# Side-chain requirements for a nanobody against a DNA-deoxyinosine glycosylase

A surface rich in alanine and valine offers little depth for anchoring a side chain, and exposed backbone accepts hydrogen bonds only from well-placed donors. A site combining these features with scattered charges, on a DNA-deoxyinosine glycosylase from Pseudomonadota, was the target for a 113-residue nanobody. All structures and binding effects below are plausible estimates from structure prediction, and none was measured.

Target sequence: MTRLHGLPPIENPEACALVLGSMPGGASLRAARYYAHPQNLFWTFMGDLVGASPVLPYDVRVQHLRDAGIALWDVIGACEREGSLDSAIRGAVANDFATFFATHTKLRAVLFNGATAETTFRRQLPDTIVPADVALVRLPSTSPANRSIPTETKRLAWRDALAAAGVRVRPLPPV

Starting nanobody: DVQLQASGGGSVQAGGSLRLSCVASQNISRFPRLGWYRQVPGSQRERVALIFLSNIDYAGSVEGRFTISRDNAKNSIYLQMNNLKPEDSAVYYCRAINRDGYWGQGTQVTVSS

Co-folded model of the target and the binder:
């Protein structure tokens, strides 16, 4: 059981969408990079949707997210965990969302990357912390541990949610 | 501009049900966010339910008791309120949000013990 601290947010004051996981996985914490596990679909989707391709250097991908109006964080700021699974999290302390929402007033949606991110957020934080017009949306997890939903179904859900939040998404390539 | 007309409020005993309706003057499919809000005197309006695409978010105090729905053909949004409690008493407002936010006229809901 190791005490872990999450990553700082990727942010731009103009962000219209906030993507939340529950806590970074082991690979991400070791690399100090969001979604560093090579089988995680997050960067594949961000490549397809906003040009943040996994073949680009991480800093360039991060800048593509910022330019698209996408902020990135996790619900948990500190915890104890055995392994990398969300089900192993104990002693969780949530990040300071009150301050985050006060400084990012153009947010239209919080997009939860998977069920655990949403349930953790709702358990750890009062309903009133979320601005009244900001939607809370559960998206299918990009985690390699979640194989129950086809990849194309996941990609379309992510595209539709980002577009509805005001992110300019790229056209999908021909099949 | 869209005009929103809310109706269906009234008085009911605790444990009862009401169905609110909100009719829009424009096609509601143009609005990525549609919701119901409520306000007690002296407080800010608070979110009760918000539709975002196919996703629906409810306030914790109403989850399991209230159901928001939409009917694009009728340009209407509904709130089915079951198992009503005195603390649900408020003026209820529908809201449609694209770049701008539009409010309906309120409809009073009063739940007596």
């Amino acid at each position: 059981m190791t005490r872990l601290h999450g990553l700082p947010p990727i942010e731009n004051p103009e962000a219209c969408a906030l993507v939340l996981g529950s806590m970074p996985g082991g690979a991400s914490l070791r690399a100090a990079r969001y979604y560093a596990h090579p089988q995680n679909l997050f960067w594949t989707f961000m490549g397809d949707l906003v040009g943040a391709s996994p073949v680009l250097p991480y800093d360039v991908r991060v800048q593509h997210l910022r330019d698209a109006g996408i902020a990135l964080w996790d619900v948990i700021g500190a915890c104890e965990r055995e392994g990398s699974l969300d089900s192993a999290i104990r002693g969780a302390v949530a990040n300071d969302f009150a301050t985050f929402f006060a400084t990012h007033t153009k947010l239209r949606a919080v997009l939860f990357n998977g069920a655990t991110a949403e349930t953790t957020f709702r358990r750890q934080l009062p309903d009133t912390i979320v601005p009244a017009d900001v939607a809370l949306v559960r998206l299918p997890s990009t985690s390699p541990a979640n194989r129950s939903i086809p990849t194309e179904t996941k990609r379309l859900a992510w595209r539709d949610a980002l577009a509805a939040a005001g992110v300019r998404v790229r056209p999908l390539p021909p099949v | 501009d869209v005009q929103l007309q809310a109706s269906g409020g009234g008085s009911v005993q605790a444990g009862g049900s009401l169905r609110l309706s909100c009719v829009a003057s424009q096609n509601i499919s143009r609005f990525p966010r549609l919701g119901w809000y409520r306000q007690v005197p002296g407080s800010q309006r608070e979110r009760v339910a918000l539709i975002f695409l196919s996703n629906i978010d409810y306030a914790g105090s109403v989850e399991g008791r209230f159901t928001i729905s939409r009917d694009n053909a009728k340009n209407s949004i509904y709130l089915q309120m079951n198992n009503l409690k005195p603390e649900d008493s408020a003026v209820y407002y529908c809201r449609a949000i694209n770049r701008d936010g539009y409010w309906g006229q309120g409809t009073q809901v009063t739940v007596s013990s």

Numbering is sequential along each chain and follows no antibody scheme. In the starting model, the nanobody's CDR2 lay against target strand residues A135–V137 and the helix carrying D160–A165, while parts of CDR1, CDR3 and the framework met the target loop A132–V134. A script chose the mutations, and each design was compared with the parent sequence, meaning the best obtained up to that point.

## CDR1 and CDR2 along the target strand and helix

The first design was R33→Y + D57→S. In CDR1, R33 had donated a hydrogen bond to the backbone of target D133 and rested against target R108 despite their like charges; in CDR2, D57 had formed a salt bridge with target R122. According to the prediction, the variant bound worse than the parent sequence. It could not be placed reliably on the target. Losing the two polar interactions may have outweighed any relief of repulsion, although the mutations were not separated.

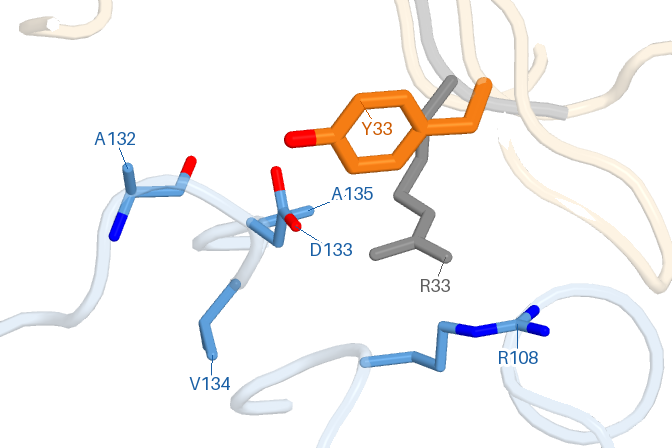
R33→Y near target R108 and A132–A135, with the old side chain in gray, the new one in orange and target residues in blue. Only one of the repeated predictions is pictured each time, with dashes for its possible hydrogen bonds; the text follows the consensus of the predictions, so the two can differ.

In P32→R + F52→Y, the CDR1 proline had touched target A164, and the CDR2 phenylalanine had covered target A109, A135, V137, A164 and A165. Predicted binding was reduced, and no dependable pose emerged. Either a charge or a hydroxyl could be costly against this nonpolar patch.

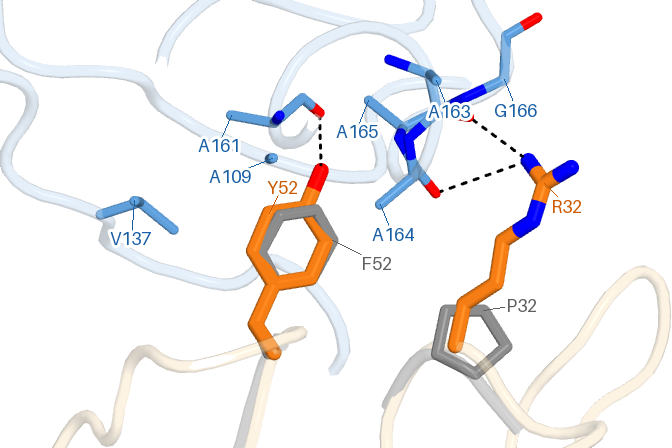
F52→Y and P32→R near target A109, V137, A161 and A163–G166.

N55→E replaced a CDR2 asparagine that had hydrogen-bonded to the backbone of target L136 and leaned on V137. The mutation weakened predicted affinity and left the binding geometry uncertain. Glutamate is longer, charged and unable to donate a side-chain hydrogen bond, so it plausibly suited this strand edge poorly.

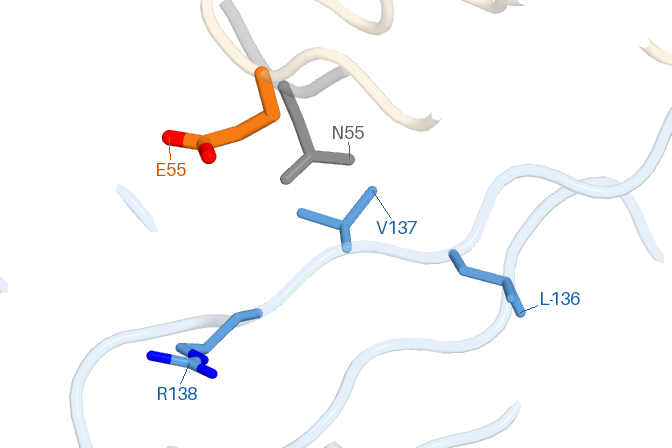
N55→E beside target L136, V137 and R138.

I28→V + P32→V + N55→Y altered the same asparagine, the proline against target A164, and a CDR1 isoleucine with no persistent target contact. The model had this variant binding worse than the parent sequence, without a well-defined pose. Tyrosine may have been too large for the strand edge, or the valines may have reshaped CDR1.

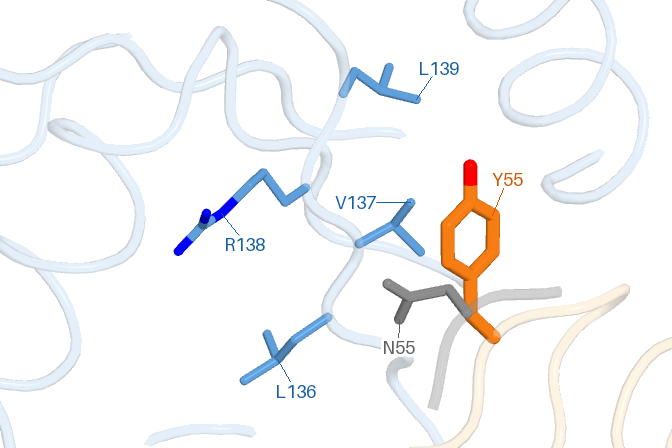
N55→Y beside target L136–L139.

S54→K changed a CDR2 serine that had made no lasting contact with the target. Computed binding was greatly improved, and this design became the parent sequence. The lysine formed no stable contact either, so the contacts did not explain the gain. An effect on loop conformation or long-range electrostatics was possible.

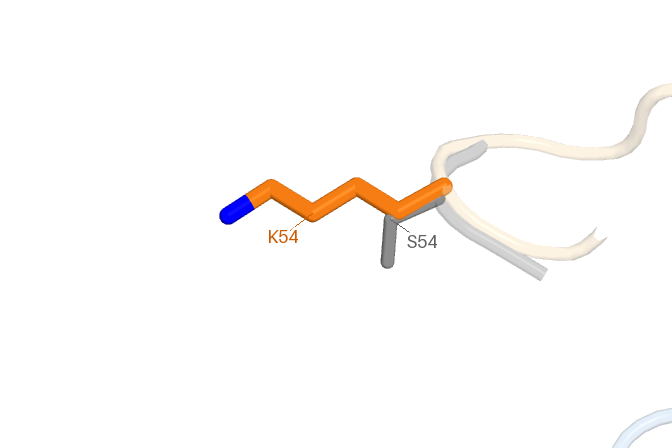
S54→K, with no target residue near enough to be drawn.

F52→Y + N55→Y + R95→L involved the phenylalanine on the nonpolar patch, the asparagine at the strand edge, and a CDR3 arginine that had lain against target D133 in a salt bridge. The combination sharply weakened predicted affinity, and the complex could not be modelled with confidence. Leucine cannot pair with a carboxylate, but both tyrosines had also appeared in earlier unfavorable designs, so the loss could not be assigned to R95→L.

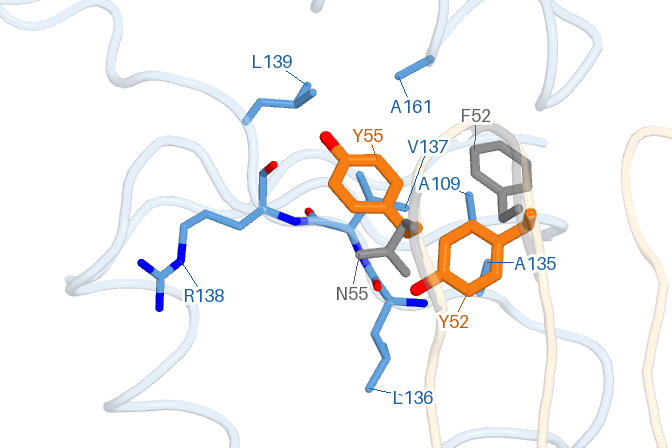
F52→Y and N55→Y overlaid on the parent pose, near target A109, A135–L139 and A161.

## CDR3 and the margins of the interface

In R30→K + I97→F, the CDR1 arginine had lacked a regular target partner, whereas the CDR3 isoleucine had rested on target D133. The variant was predicted to bind far worse than the parent sequence. F97 still touched D133 and K30 remained unengaged, but the nanobody's framework residue R47 lost its hydrogen bond to the backbone of target A132. The larger ring might have shifted the fit around this loop, though R30→K could also have been responsible.

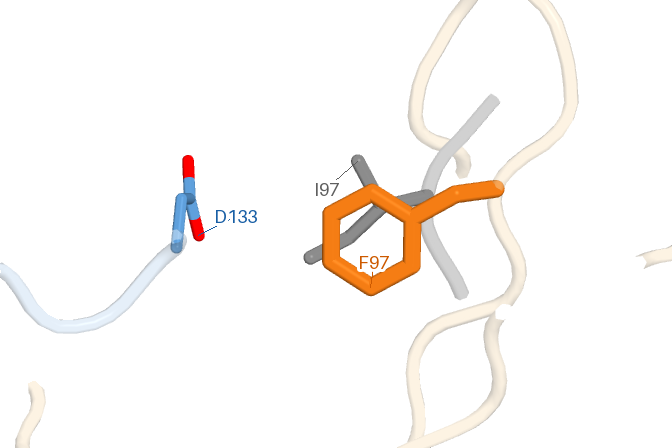
I97→F beside target D133.

L50→F + F52→W + R99→L enlarged two CDR2 residues, the leucine on target A135 and the phenylalanine on the adjoining patch, and replaced a CDR3 arginine that had grazed target R108. Modelled binding was greatly reduced, with no trustworthy placement of the nanobody. Two larger rings may have overfilled the shallow surface, although a contribution from R99→L could not be excluded.

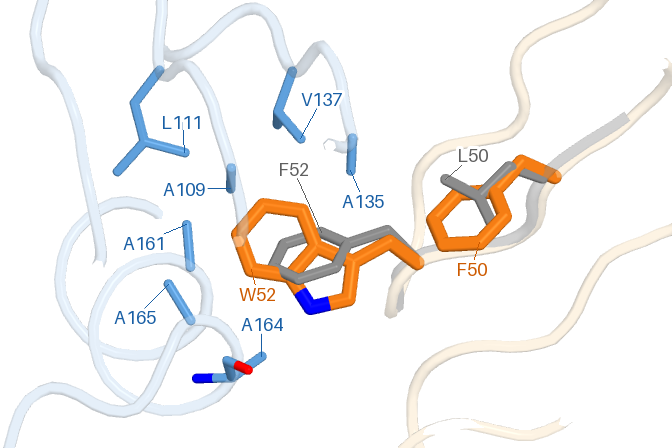
F52→W and L50→F overlaid on the parent pose, near target A109, L111, A135, V137, A161, A164 and A165.

G101→A added a methyl group to a CDR3 residue that had not consistently reached the target. It weakened predicted affinity substantially. The alanine also stayed out of contact, leaving no direct explanation at the interface. Glycine permits backbone angles that alanine disfavors, and CDR3 may have relied on that freedom.

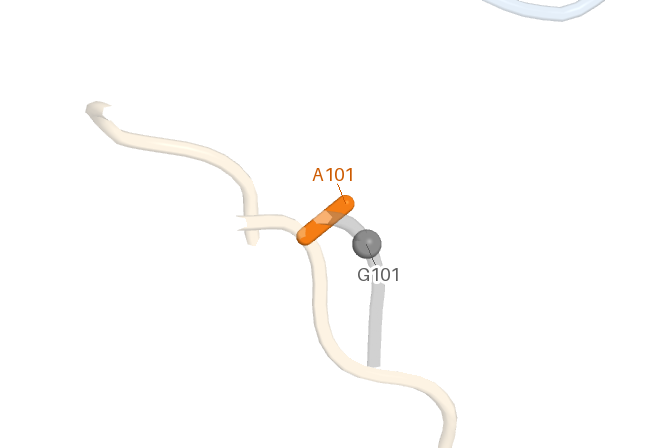
G101→A, with no target residue within drawing range.

R30→K was next examined alone, at the CDR1 position that had no regular target partner. By the prediction, the variant bound far worse than the parent sequence. The lysine gained no contact, and the cause was not evident. In this background, R30→K alone sufficed for a large predicted loss, so the earlier result did not establish that F97 was harmful.

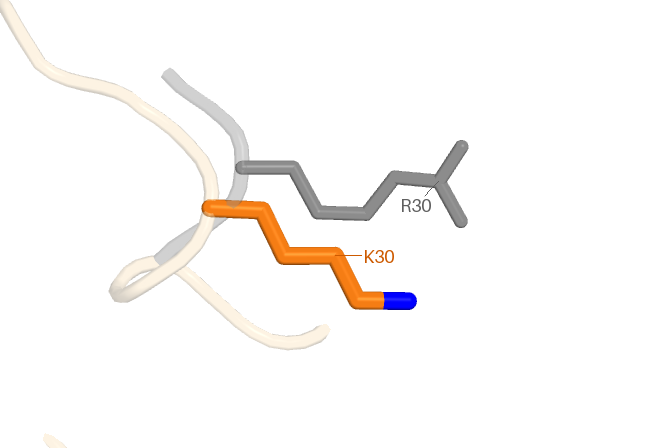
R30→K, with no target residue close enough to appear.

I56→P + R99→K changed a CDR2 isoleucine without sustained target contact and the arginine that had brushed target R108. Predicted binding was improved, and both mutations passed into the parent sequence. Neither new residue engaged the target steadily, and the nanobody's N55 lost its contacts with target L136 and V137, which were therefore dispensable in this model. Proline may have stiffened CDR2 in a useful shape, or lysine may have eased repulsion from R108; neither effect was isolated.

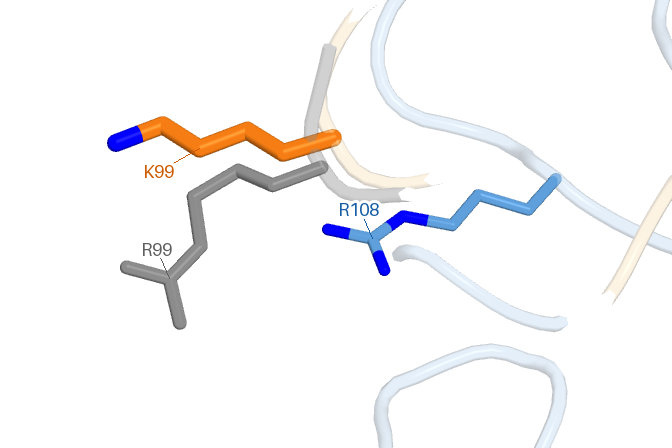
R99→K near target R108.

## The nonpolar patch and the D133 loop

L53→W replaced the CDR2 leucine that had lain against D160 and A164 of the target helix. The mutation strongly weakened predicted affinity, and the variant had no reliable pose. The broad, rigid indole probably could not fit where leucine had sat against the helix.

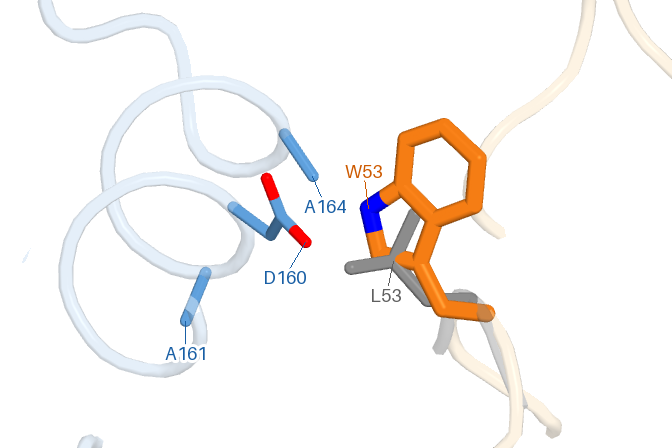
L53→W overlaid on the parent pose, near target D160, A161 and A164.

In L50→I + F52→M, the leucine had touched target A135, and the phenylalanine had covered its usual patch, now including target A161. The variant was predicted to bind worse than the parent sequence. I50 contacted target D133 as well as A135, while M52 retained A109, A135, V137 and A164 but lost A161 and A165. Elsewhere, nanobody R33 reached target A135, N55 returned to V137, and D57 came close to the similarly charged target E118. That repulsion, the branching of isoleucine or the flexibility of methionine could each have contributed.

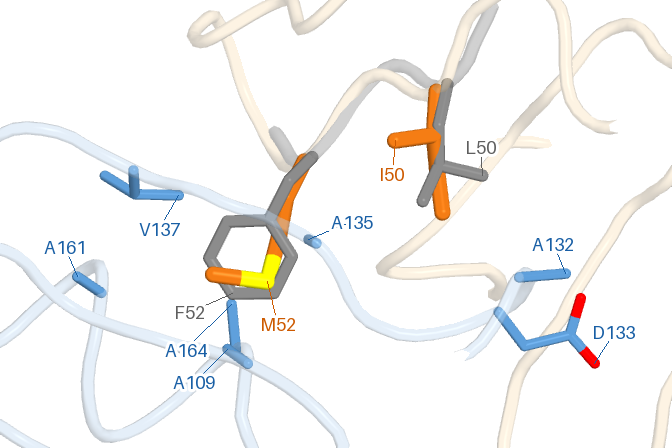
F52→M and L50→I near target A109, A132, D133, A135, V137, A161 and A164.

R30→K + I97→L + K99→R changed the isoleucine on target D133 and two basic residues without persistent contacts, restoring the original arginine at position 99. Computed binding was improved, and the design became the parent sequence. L97 kept the contact with D133, R99 again grazed R108, and K30 stayed unengaged, while nanobody R33 gained a contact with target A135. Leucine may have seated CDR3 better, but no single mutation could be credited. The cost seen earlier for R30→K was evidently either offset or dependent on the surrounding sequence.

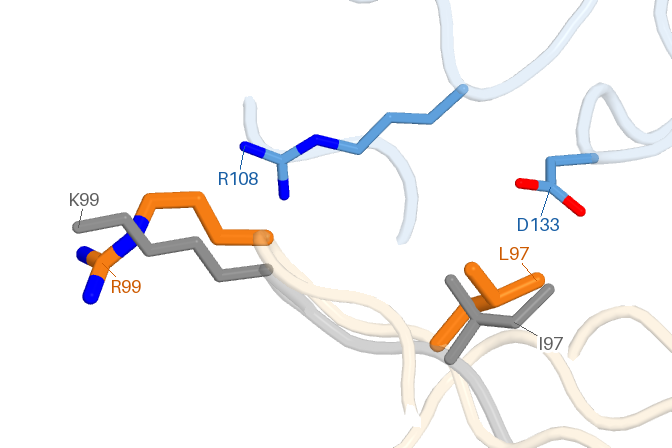
I97→L and K99→R near target D133 and R108.

F52→L removed the aromatic ring that had spanned target A109, A135, V137, A161, A164 and A165. Predicted affinity was essentially unchanged, and the parent sequence was retained. L52 reached only V137 and A164, but nanobody L50 gained contacts with target D133 and V134, and N55 with V137. These neighbors may have compensated for the smaller side chain.

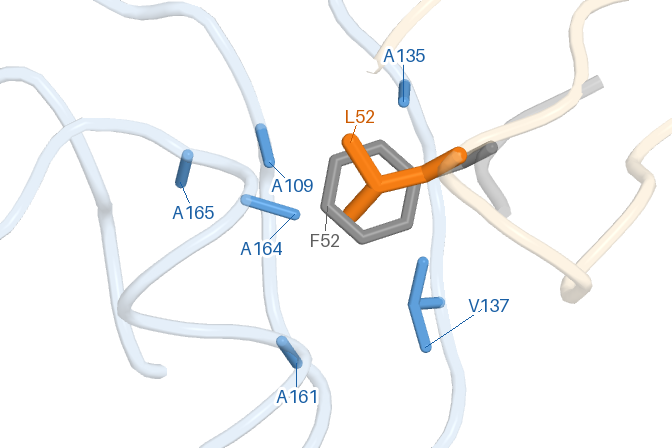
F52→L near target A109, A135, V137, A161, A164 and A165.

## Requirements of the site

The best design overall carried R30→K + S54→K + I56→P + I97→L. It had a confidently modelled interface and was predicted to bind far better than the starting nanobody, although only L97 among the changed residues touched the target steadily.

Final nanobody: DVQLQASGGGSVQAGGSLRLSCVASQNISKFPRLGWYRQVPGSQRERVALIFLKNPDYAGSVEGRFTISRDNAKNSIYLQMNNLKPEDSAVYYCRALNRDGYWGQGTQVTVSS

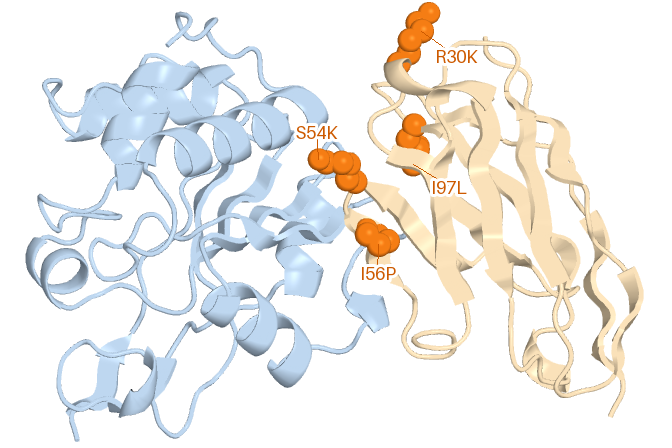
The final complex, with the target in pale blue, the nanobody in pale orange and side chains that differ from the start as orange spheres.

The predictions favored moderately sized nonpolar side chains over the target's alanine-rich strand and helix: proline at nanobody position 32, leucine at 50 and 53, and phenylalanine or leucine at 52. Around the target loop, the preferred model kept hydrogen-bond donors at R33, Y37 and R47, with R95 paired to target D133 and L97 alongside it. Nanobody D57 paired with target R122, and the G60 backbone bonded to target D127. Most of these interactions persisted without being tested individually.

Outside the direct contacts, the predictions favored lysine at 54, glycine at 101 and, less certainly, proline at 56. They argued against tryptophan at 53 and glutamate at 55. On the weaker evidence of combined mutations, they also disfavored larger rings at 50, 52 and 55 and the removal of the charged residues at 33, 57 and 95.